# Nanobody design against a probable Brix domain-containing ribosomal biogenesis protein

Target, from a Candidatus Bathyarchaeota archaeon: MTEKTVLLTTSRRPTKNMRTFCKDFSHSIPNVIRTNRGKLSLDGVAEKALELNLKKVIIVDRWKGGPGKLKFFEVTEKGLNVLPPTVYIRSVKLRRDFGNMPRGRRVKSVSIKELHGSLDVQKLGKAFSEFFEIPILSLREAANRGFDALMEIADEANCINLTFRLIPELIEVGPQLKISHLIWESAK

Starting nanobody (both chains are numbered sequentially): QVQLQESGGGLVQAGGSLRLSCAASGTTFTSYLDGWYRQAPGKQREWVAGILTDGRAAYADFVKGRFTISRDNAKNTVFLQMNSLKPEDTAVYYCNRLDLDRDRPDTPWGKGTQVTVSS

The predicted pose of the binder on its target:
Amino acid sequence: MTEKTVLLTTSRRPTKNMRTFCKDFSHSIPNVIRTNRGKLSLDGVAEKALELNLKKVIIVDRWKGGPGKLKFFEVTEKGLNVLPPTVYIRSVKLRRDFGNMPRGRRVKSVSIKELHGSLDVQKLGKAFSEFFEIPILSLREAANRGFDALMEIADEANCINLTFRLIPELIEVGPQLKISHLIWESAK
Amino acid sequence: QVQLQESGGGLVQAGGSLRLSCAASGTTFTSYLDGWYRQAPGKQREWVAGILTDGRAAYADFVKGRFTISRDNAKNTVFLQMNSLKPEDTAVYYCNRLDLDRDRPDTPWGKGTQVTVSS
Repeated sequence: MTEKTVLLTTSRRPTKNMRTFCKDFSHSIPNVIRTNRGKLSLDGVAEKALELNLKKVIIVDRWKGGPGKLKFFEVTEKGLNVLPPTVYIRSVKLRRDFGNMPRGRRVKSVSIKELHGSLDVQKLGKAFSEFFEIPILSLREAANRGFDALMEIADEANCINLTFRLIPELIEVGPQLKISHLIWESAK
Repeated sequence: QVQLQESGGGLVQAGGSLRLSCAASGTTFTSYLDGWYRQAPGKQREWVAGILTDGRAAYADFVKGRFTISRDNAKNTVFLQMNSLKPEDTAVYYCNRLDLDRDRPDTPWGKGTQVTVSS
């Protein structure tokens, strides 16, 4: 069993697509465990994370009608402290929307694929490596070390694309996120 | 540059078995992923199975449990043992080798080998 280090949940009253996104995302990043938000306050989410011995939280919130935006936190005795960046997502392609992939596949280990591109791509990749405690490796290195998947972050016209590809299948499983922008300033 | 040649296809009744071979020739080195793919008429090519240099293998859900990929390093040959064949397995089967450093195929697609499964 992969050690869980990150609690993933939503804003209150999530849409069905937000819940499916959390399921898909947690299946692609194995140290993430998801929980229903219910009526928990932010302090309640922090308490839940502490009960599960988790030091990090992701909250998926609505932005422009869907999932959305991702907010990242560390868990302290005083509650949740926000961490940069806030990730604003223009669109999501859920695992069910990829044709010939095993949409229920639970990845056992994931690496971020070696980063090339804009400063934002490189900063996002490094931030995620630290937050999820996963390495940045070439395809060769990830395969040789027995990783199950790669998280791929790359520039596209007008957005940053983030997705997941399985090893050794080398097919995209997703979820795929088209990121419109990143906010690196912490907001409390 | 590596050259790959598929063989071992044929006509077989449902429930039967075939063993496909992918013989590699030319200069080979480093880390790679060998894969079997298939394409039925009017459909897109789909991944069937793959095997890394170190022997780690994976299979598409639709064939798991019926097919086994293996490699004989001495013969530089990759095999696909296909058991319990179904009419849905009818396709041209291709092998390919992906260079893990470049994250792209070493060679163009070959002619493939036809597998036909009758009911």

All structures and binding effects here were computed, not measured.

## Mutant 1: L52M/Y59S/L100F

In the starting binder, L52 (CDR2) lay against target A143 and P168, and L100 (CDR3) against target L139 and R140. Y59 (CDR2) had no regular contact. Next to the starting design, this mutant was predicted to bind far worse. It gave no reliable pose. The leucine sites may be sensitive to shape, but no swap could be blamed individually.

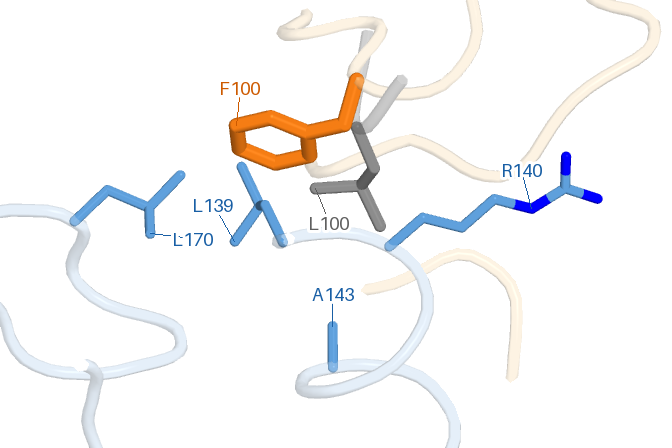
L100F overlaid on the earlier pose near target L139, R140, A143 and L170, with the old side chain gray, the new one orange and target residues blue. These views use one predicted model apiece and draw its polar contacts as dashes; a bond that most other predictions lack is treated as absent in the text.

## Mutant 2: L33V/Y59E/D103Q

Binder L33 (CDR1) touched target P168 and L170, while Y59 was free. D103 (CDR3) formed salt bridges with target K113 and R165 and touched L139, with the like-charged E152 nearby. The computed verdict was strongly detrimental. No dependable complex emerged. Neutral glutamine cannot form salt bridges, which may have contributed.

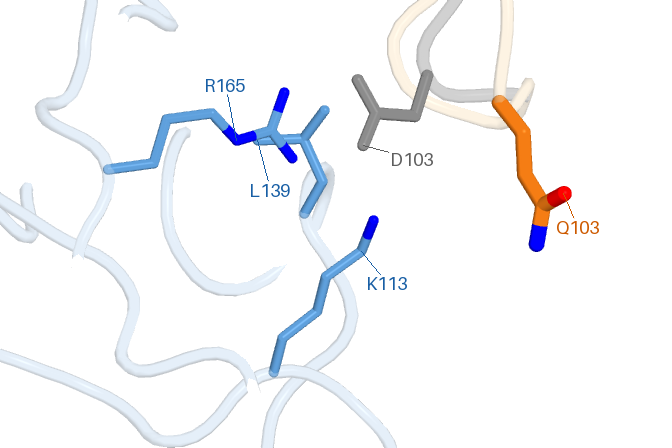
D103Q overlaid on the earlier pose, with target K113, L139 and R165.

## Mutant 3: T28I/L98Y

Binder T28 (CDR1) had no lasting contact, and L98 (CDR3) rested on target L170. The mutant's predicted binding outperformed the starting design, making it the incumbent. Y98 kept L170 and also reached target L139, while I28 stayed out of contact. The larger ring probably covered more of this hydrophobic patch, although it was not tested alone.

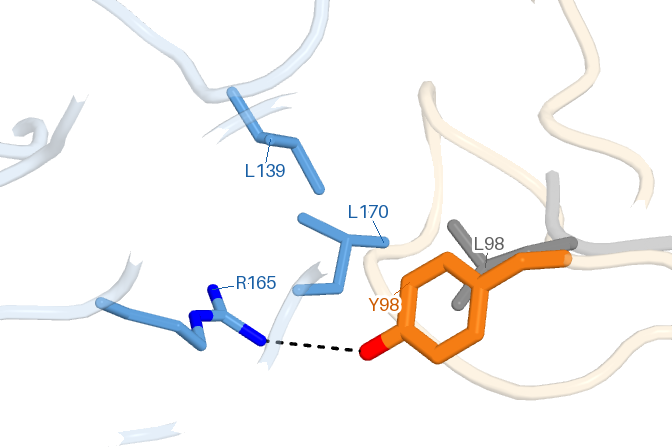
L98Y with target L139, R165 and L170.

## Mutant 4: R56D/Y98R

Binder R56 (CDR2) hydrogen-bonded to the backbone of target A143 and G146 and leaned on G146. Y98 covered target L139 and L170. Predicted affinity declined sharply. The mutant could not be placed with confidence. Aspartate cannot donate hydrogen bonds as arginine does, and R98 would bring a positive charge near target R165, so either swap could have hurt.

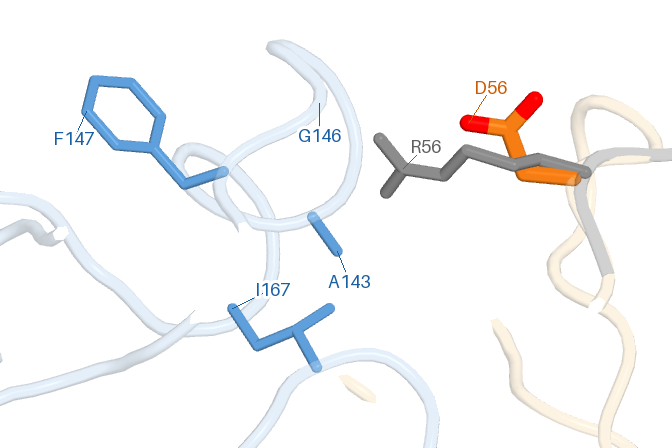
R56D overlaid on the earlier pose, with target A143, G146, F147 and I167.

## Mutant 5: F29L/L33V

Both swaps lay in CDR1, where F29 had no regular contact and L33 touched target P168 and L170. The binder showed a predicted gain in affinity over the incumbent and replaced it. V33 kept both partners, L29 gained none, and Y98 lost its contact with target L139, so the contacts did not explain the gain. Valine's acceptance here suggested that mutant 2 had suffered from its other swaps.

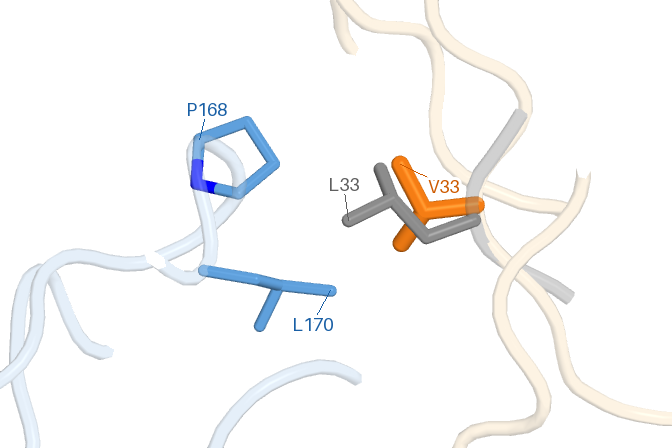
L33V with target P168 and L170.

## Mutant 6: L52E/D101W

Binder L52 sat against target P168, and D101 (CDR3) made a salt bridge with target R140. The bottom line was much poorer predicted binding. No credible pose was found. A carboxylate against a nonpolar proline ring is a plausible cause, as is tryptophan's bulk in place of a small acid.

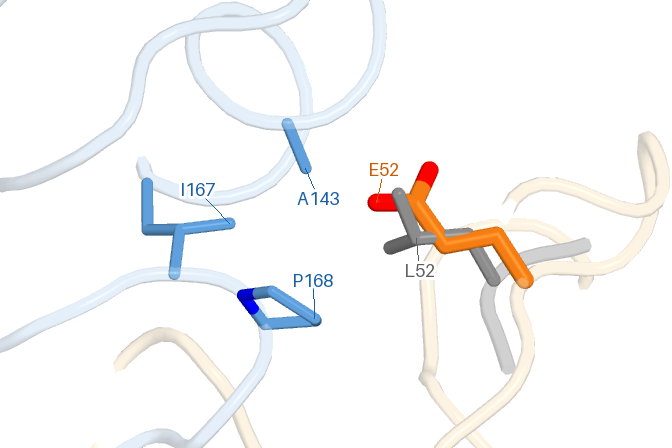
L52E overlaid on the earlier pose, with target A143, I167 and P168.

## Mutant 7: Y98W/D101L

In the incumbent, Y98 hydrogen-bonded to target R165 and touched L170, while D101 paired with target R140. The mutant was predicted to bind about equally well and was not kept. W98 retained L170 without the hydrogen bond, and L101 only grazed R140. Either these polar contacts were dispensable or the more hydrophobic side chains made up for them.

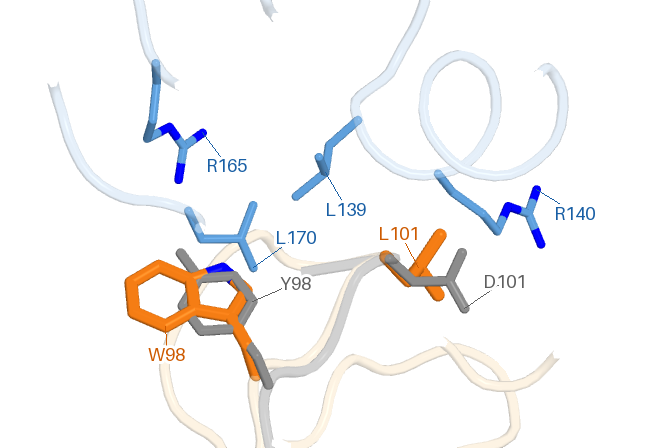
Y98W/D101L with target L139, R140, R165 and L170.

## Mutant 8: R56S/D103E

Binder R56 hydrogen-bonded to the backbone of target A143, and D103 bridged target K113 and R165 beside L139. The computed verdict was heavily detrimental. S56 made no lasting contact, and E103 kept K113 and L139 but lost R165.

The pose shifted as well. Binder L52 and L100 gained target A143, and framework D61 met target G104. However, V33 left target L170, L52 left P168, and Y98 lost its bond to R165. The new contacts apparently did not make up for the lost ones.

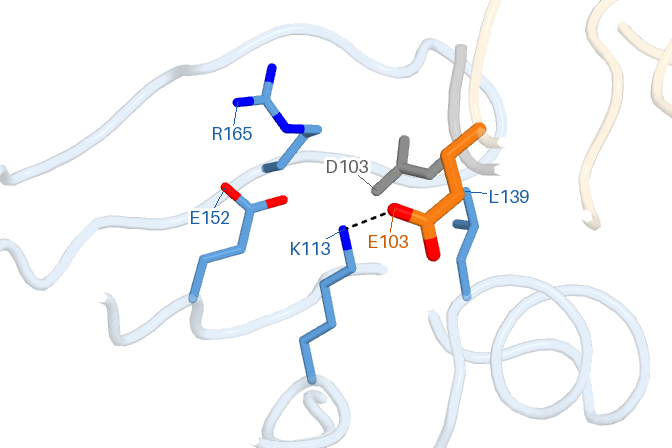
D103E with target K113, L139, E152 and R165.

## Mutant 9: V33W/R56N/Y98V

Binder V33 touched target P168 and L170, R56 bonded to the backbone of target A143, and Y98 engaged target R165 and L170. Predicted binding fell far short of the incumbent's. The pose was too uncertain to read. Tryptophan may have crowded a site that had held valine or leucine, while the other swaps shortened side chains that had reached the target.

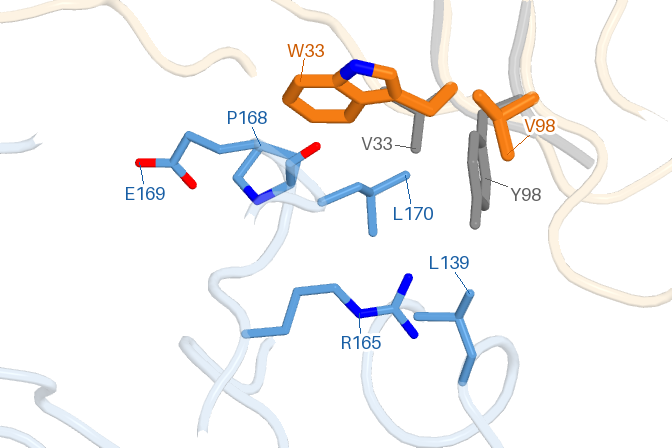
V33W/Y98V overlaid on the earlier pose, with target L139, R165, P168, E169 and L170.

## Mutant 10: Y98M/L100A

In CDR3, Y98 contacted target R165 and L170, and L100 lay against target L139 and R140. Modelled affinity dropped steeply. No trustworthy pose resulted. Alanine would leave much of the leucine's space empty and methionine lacks tyrosine's ring, so the pair probably weakened the hydrophobic contact.

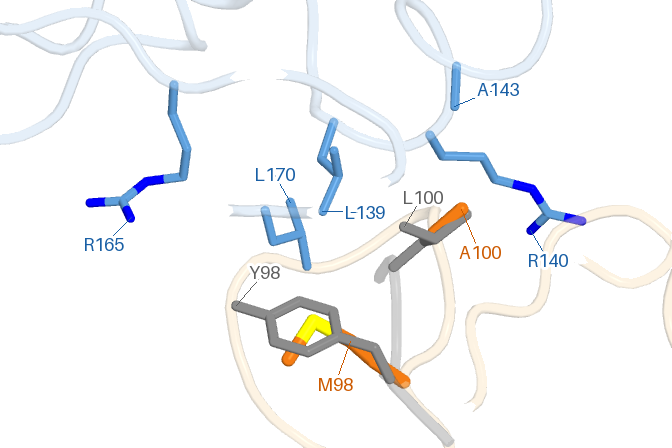
Y98M/L100A with target L139, R140, A143, R165 and L170.

## Mutant 11: Y98S/D101V/D103N

Binder Y98 met target R165 and L170, D101 paired with R140, and D103 paired with K113 and R165 while touching L139. The binder showed a large predicted loss in affinity relative to the incumbent. Its placement was unresolved. Removing a ring and both acids probably stripped too much from CDR3. Asparagine kept aspartate's shape at 103, but not its charge.

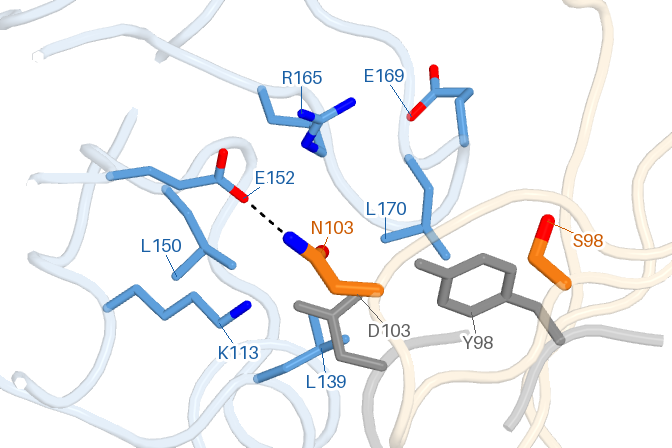
Y98S/D103N with target K113, L139, E152, R165 and L170.

## Mutant 12: L52F/A58V/D103E

Binder L52 and A58 (CDR2) both touched target P168, and D103 bridged target K113 and R165 next to L139. The upshot was far poorer computed binding. F52 and V58 kept P168, and F52 and L100 gained target A143.

As in mutant 8, E103 held K113 and L139 but lost R165, Y98 lost its bond to R165, and V33 lost L170. D103E was the only swap the two mutants shared, suggesting that glutamate's extra length disturbed this arrangement.

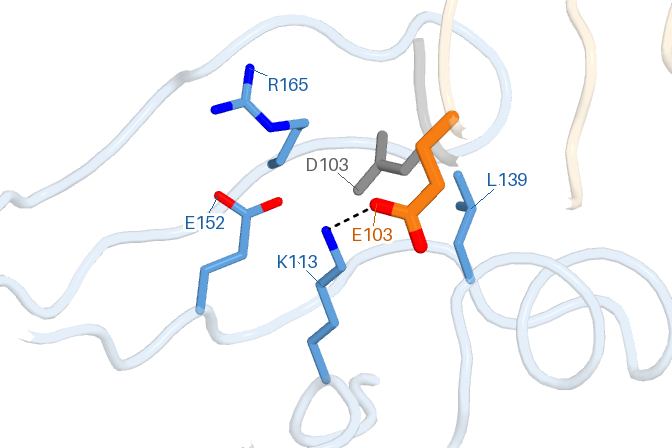
D103E with target K113, L139, E152 and R165.

## Mutant 13: R56F/D101G

Binder R56 bonded to the backbone of target A143, and D101 formed its salt bridge with target R140. Next to the incumbent, the mutant was expected to bind far worse. No convincing complex formed in the model. Since mutant 7 had tolerated losing that salt bridge, likelier causes were the missing hydrogen-bond donor at 56 or a CDR3 loosened by glycine.

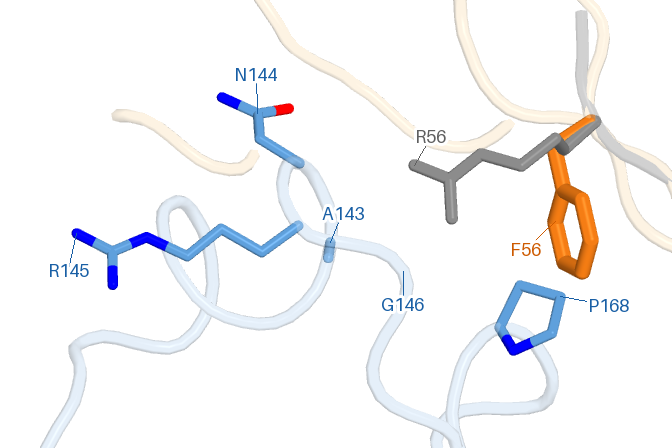
R56F overlaid on the earlier pose, with target A143, N144, R145, G146 and P168.

## Mutant 14: S31D/D54T/D101E

Binder S31 (CDR1) touched target R140, D54 (CDR2) had no regular contact, and D101 paired with R140. The computed verdict was beneficial, and the mutant became the incumbent. D31 kept R140 and added a hydrogen bond to target N144. E101 preserved the salt bridge, and T54 remained free.

The unchanged R56 traded its bond to target A143 for one to the F147 backbone, touched G146 and formed a salt bridge with D148. These added polar contacts may explain the gain, though no single swap could be credited.

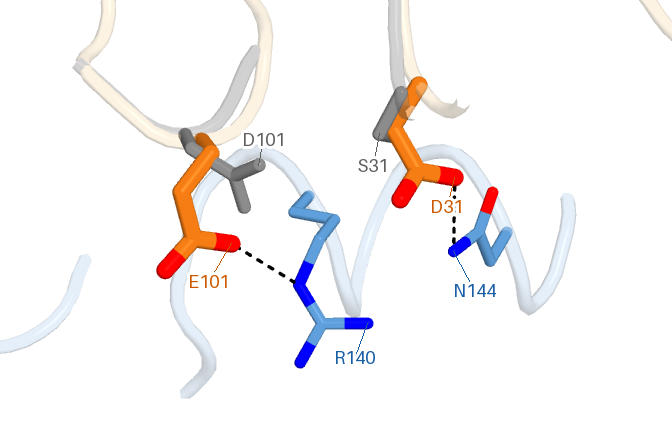
S31D/D101E with target R140 and N144.

## Mutant 15: D31L/L100P

Binder D31 touched target R140 and hydrogen-bonded to N144, while L100 rested on target L139 and R140. The mutant's predicted binding underperformed the incumbent by a wide margin. It yielded no reliable pose. L31 could not keep the side-chain hydrogen bond, and proline may have both reduced the contact at 100 and distorted CDR3.

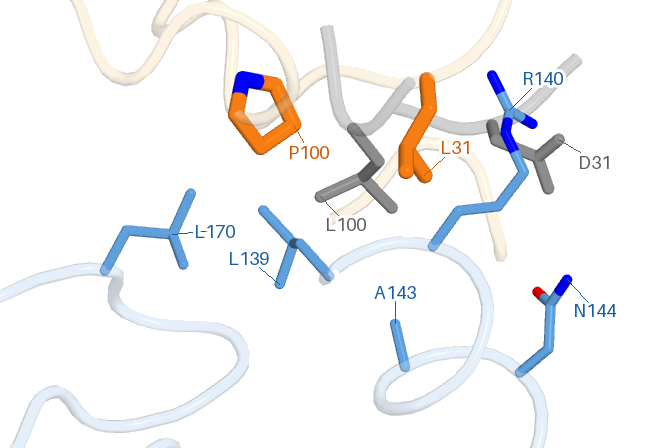
D31L/L100P with target L139, R140, A143, N144 and L170.

## Mutant 16: G50W/L100W

Binder G50 (CDR2) only brushed target P168, and L100 lay against target L139 and R140. Computed affinity declined greatly. The binder's position could not be established. Tryptophan may simply have been too large at one or both sites, especially where glycine had needed almost no room.

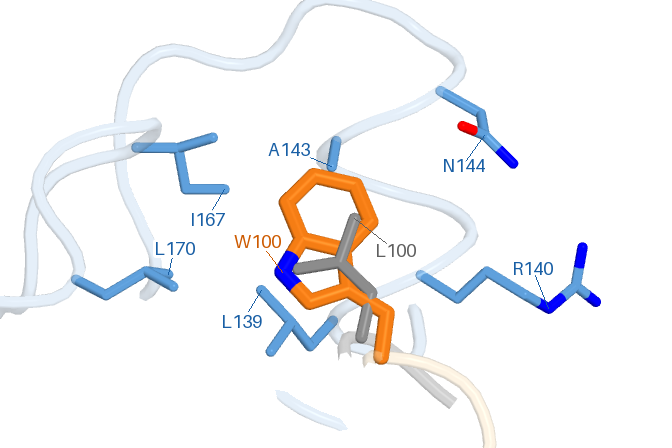
L100W overlaid on the earlier pose, with target L139, R140, A143, N144, I167 and L170.

## Mutant 17: T53N/T107G

Neither binder T53 (CDR2) nor T107 (CDR3) was in regular contact with the target. The binder showed a predicted gain in affinity over the incumbent and took its place. N53 and G107 also stayed out of contact, so the swapped residues offered no direct explanation. An effect on loop shape was possible.

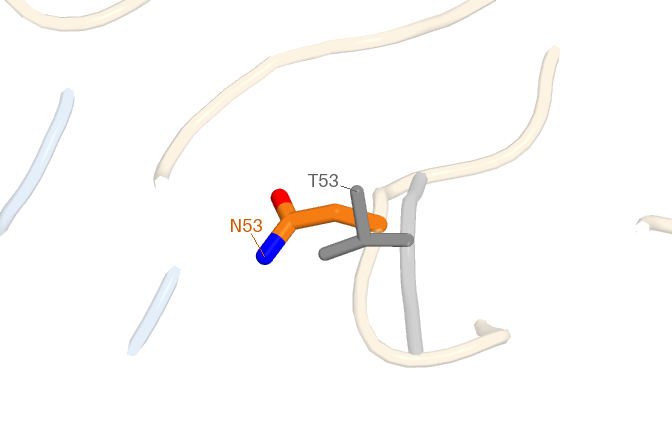
T53N, with no target residue close enough to be drawn.

## Final design

The best design was mutant 17, carrying T28I/F29L/S31D/L33V/T53N/D54T/L98Y/D101E/T107G. It was predicted to bind far better than the start, with a confidently modelled interface.

Final sequence: QVQLQESGGGLVQAGGSLRLSCAASGTILTDYVDGWYRQAPGKQREWVAGILNTGRAAYADFVKGRFTISRDNAKNTVFLQMNSLKPEDTAVYYCNRYDLERDRPDGPWGKGTQVTVSS

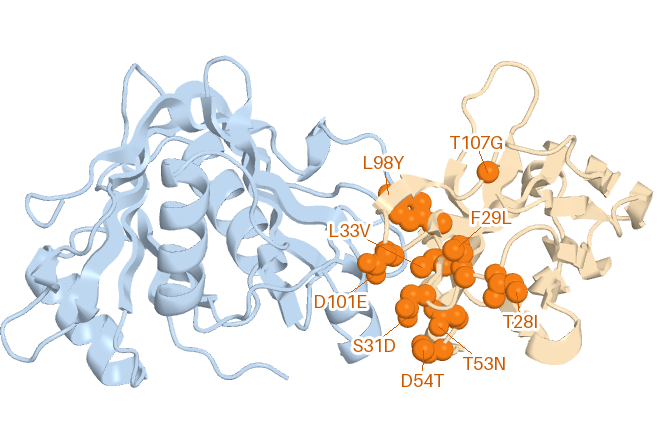
The final complex, with the target pale blue, the binder pale orange and side chains that differ from the start as orange spheres.

## What the target wants

Every mutant combined swaps, so preferences at single positions are inferences.

The predictions favored moderately sized nonpolar side chains against target P168 and L170, supplied by binder V33, L52 and A58. Framework W47 lay alongside, on target E169 and I171. Position 98 favored an aromatic ring on target L170, with tyrosine also bonding to R165, and position 100 favored leucine against target L139 and R140.

Around these contacts, the predictions favored complementary polar groups. Binder D103 had the charge and length to bridge target K113 and R165. R56 reached target D148 and the backbone of F147 and I167. D31 and E101 suited target R140, with D31 also bonding to N144, although the acid at 101 appeared replaceable.

The predictions argued against replacing L52, R56, L100 or D103, even with a close relative such as glutamate at 103. They also disfavored mutants with tryptophan at 33, 50, 100 or 101, or with a small or charged residue at 98.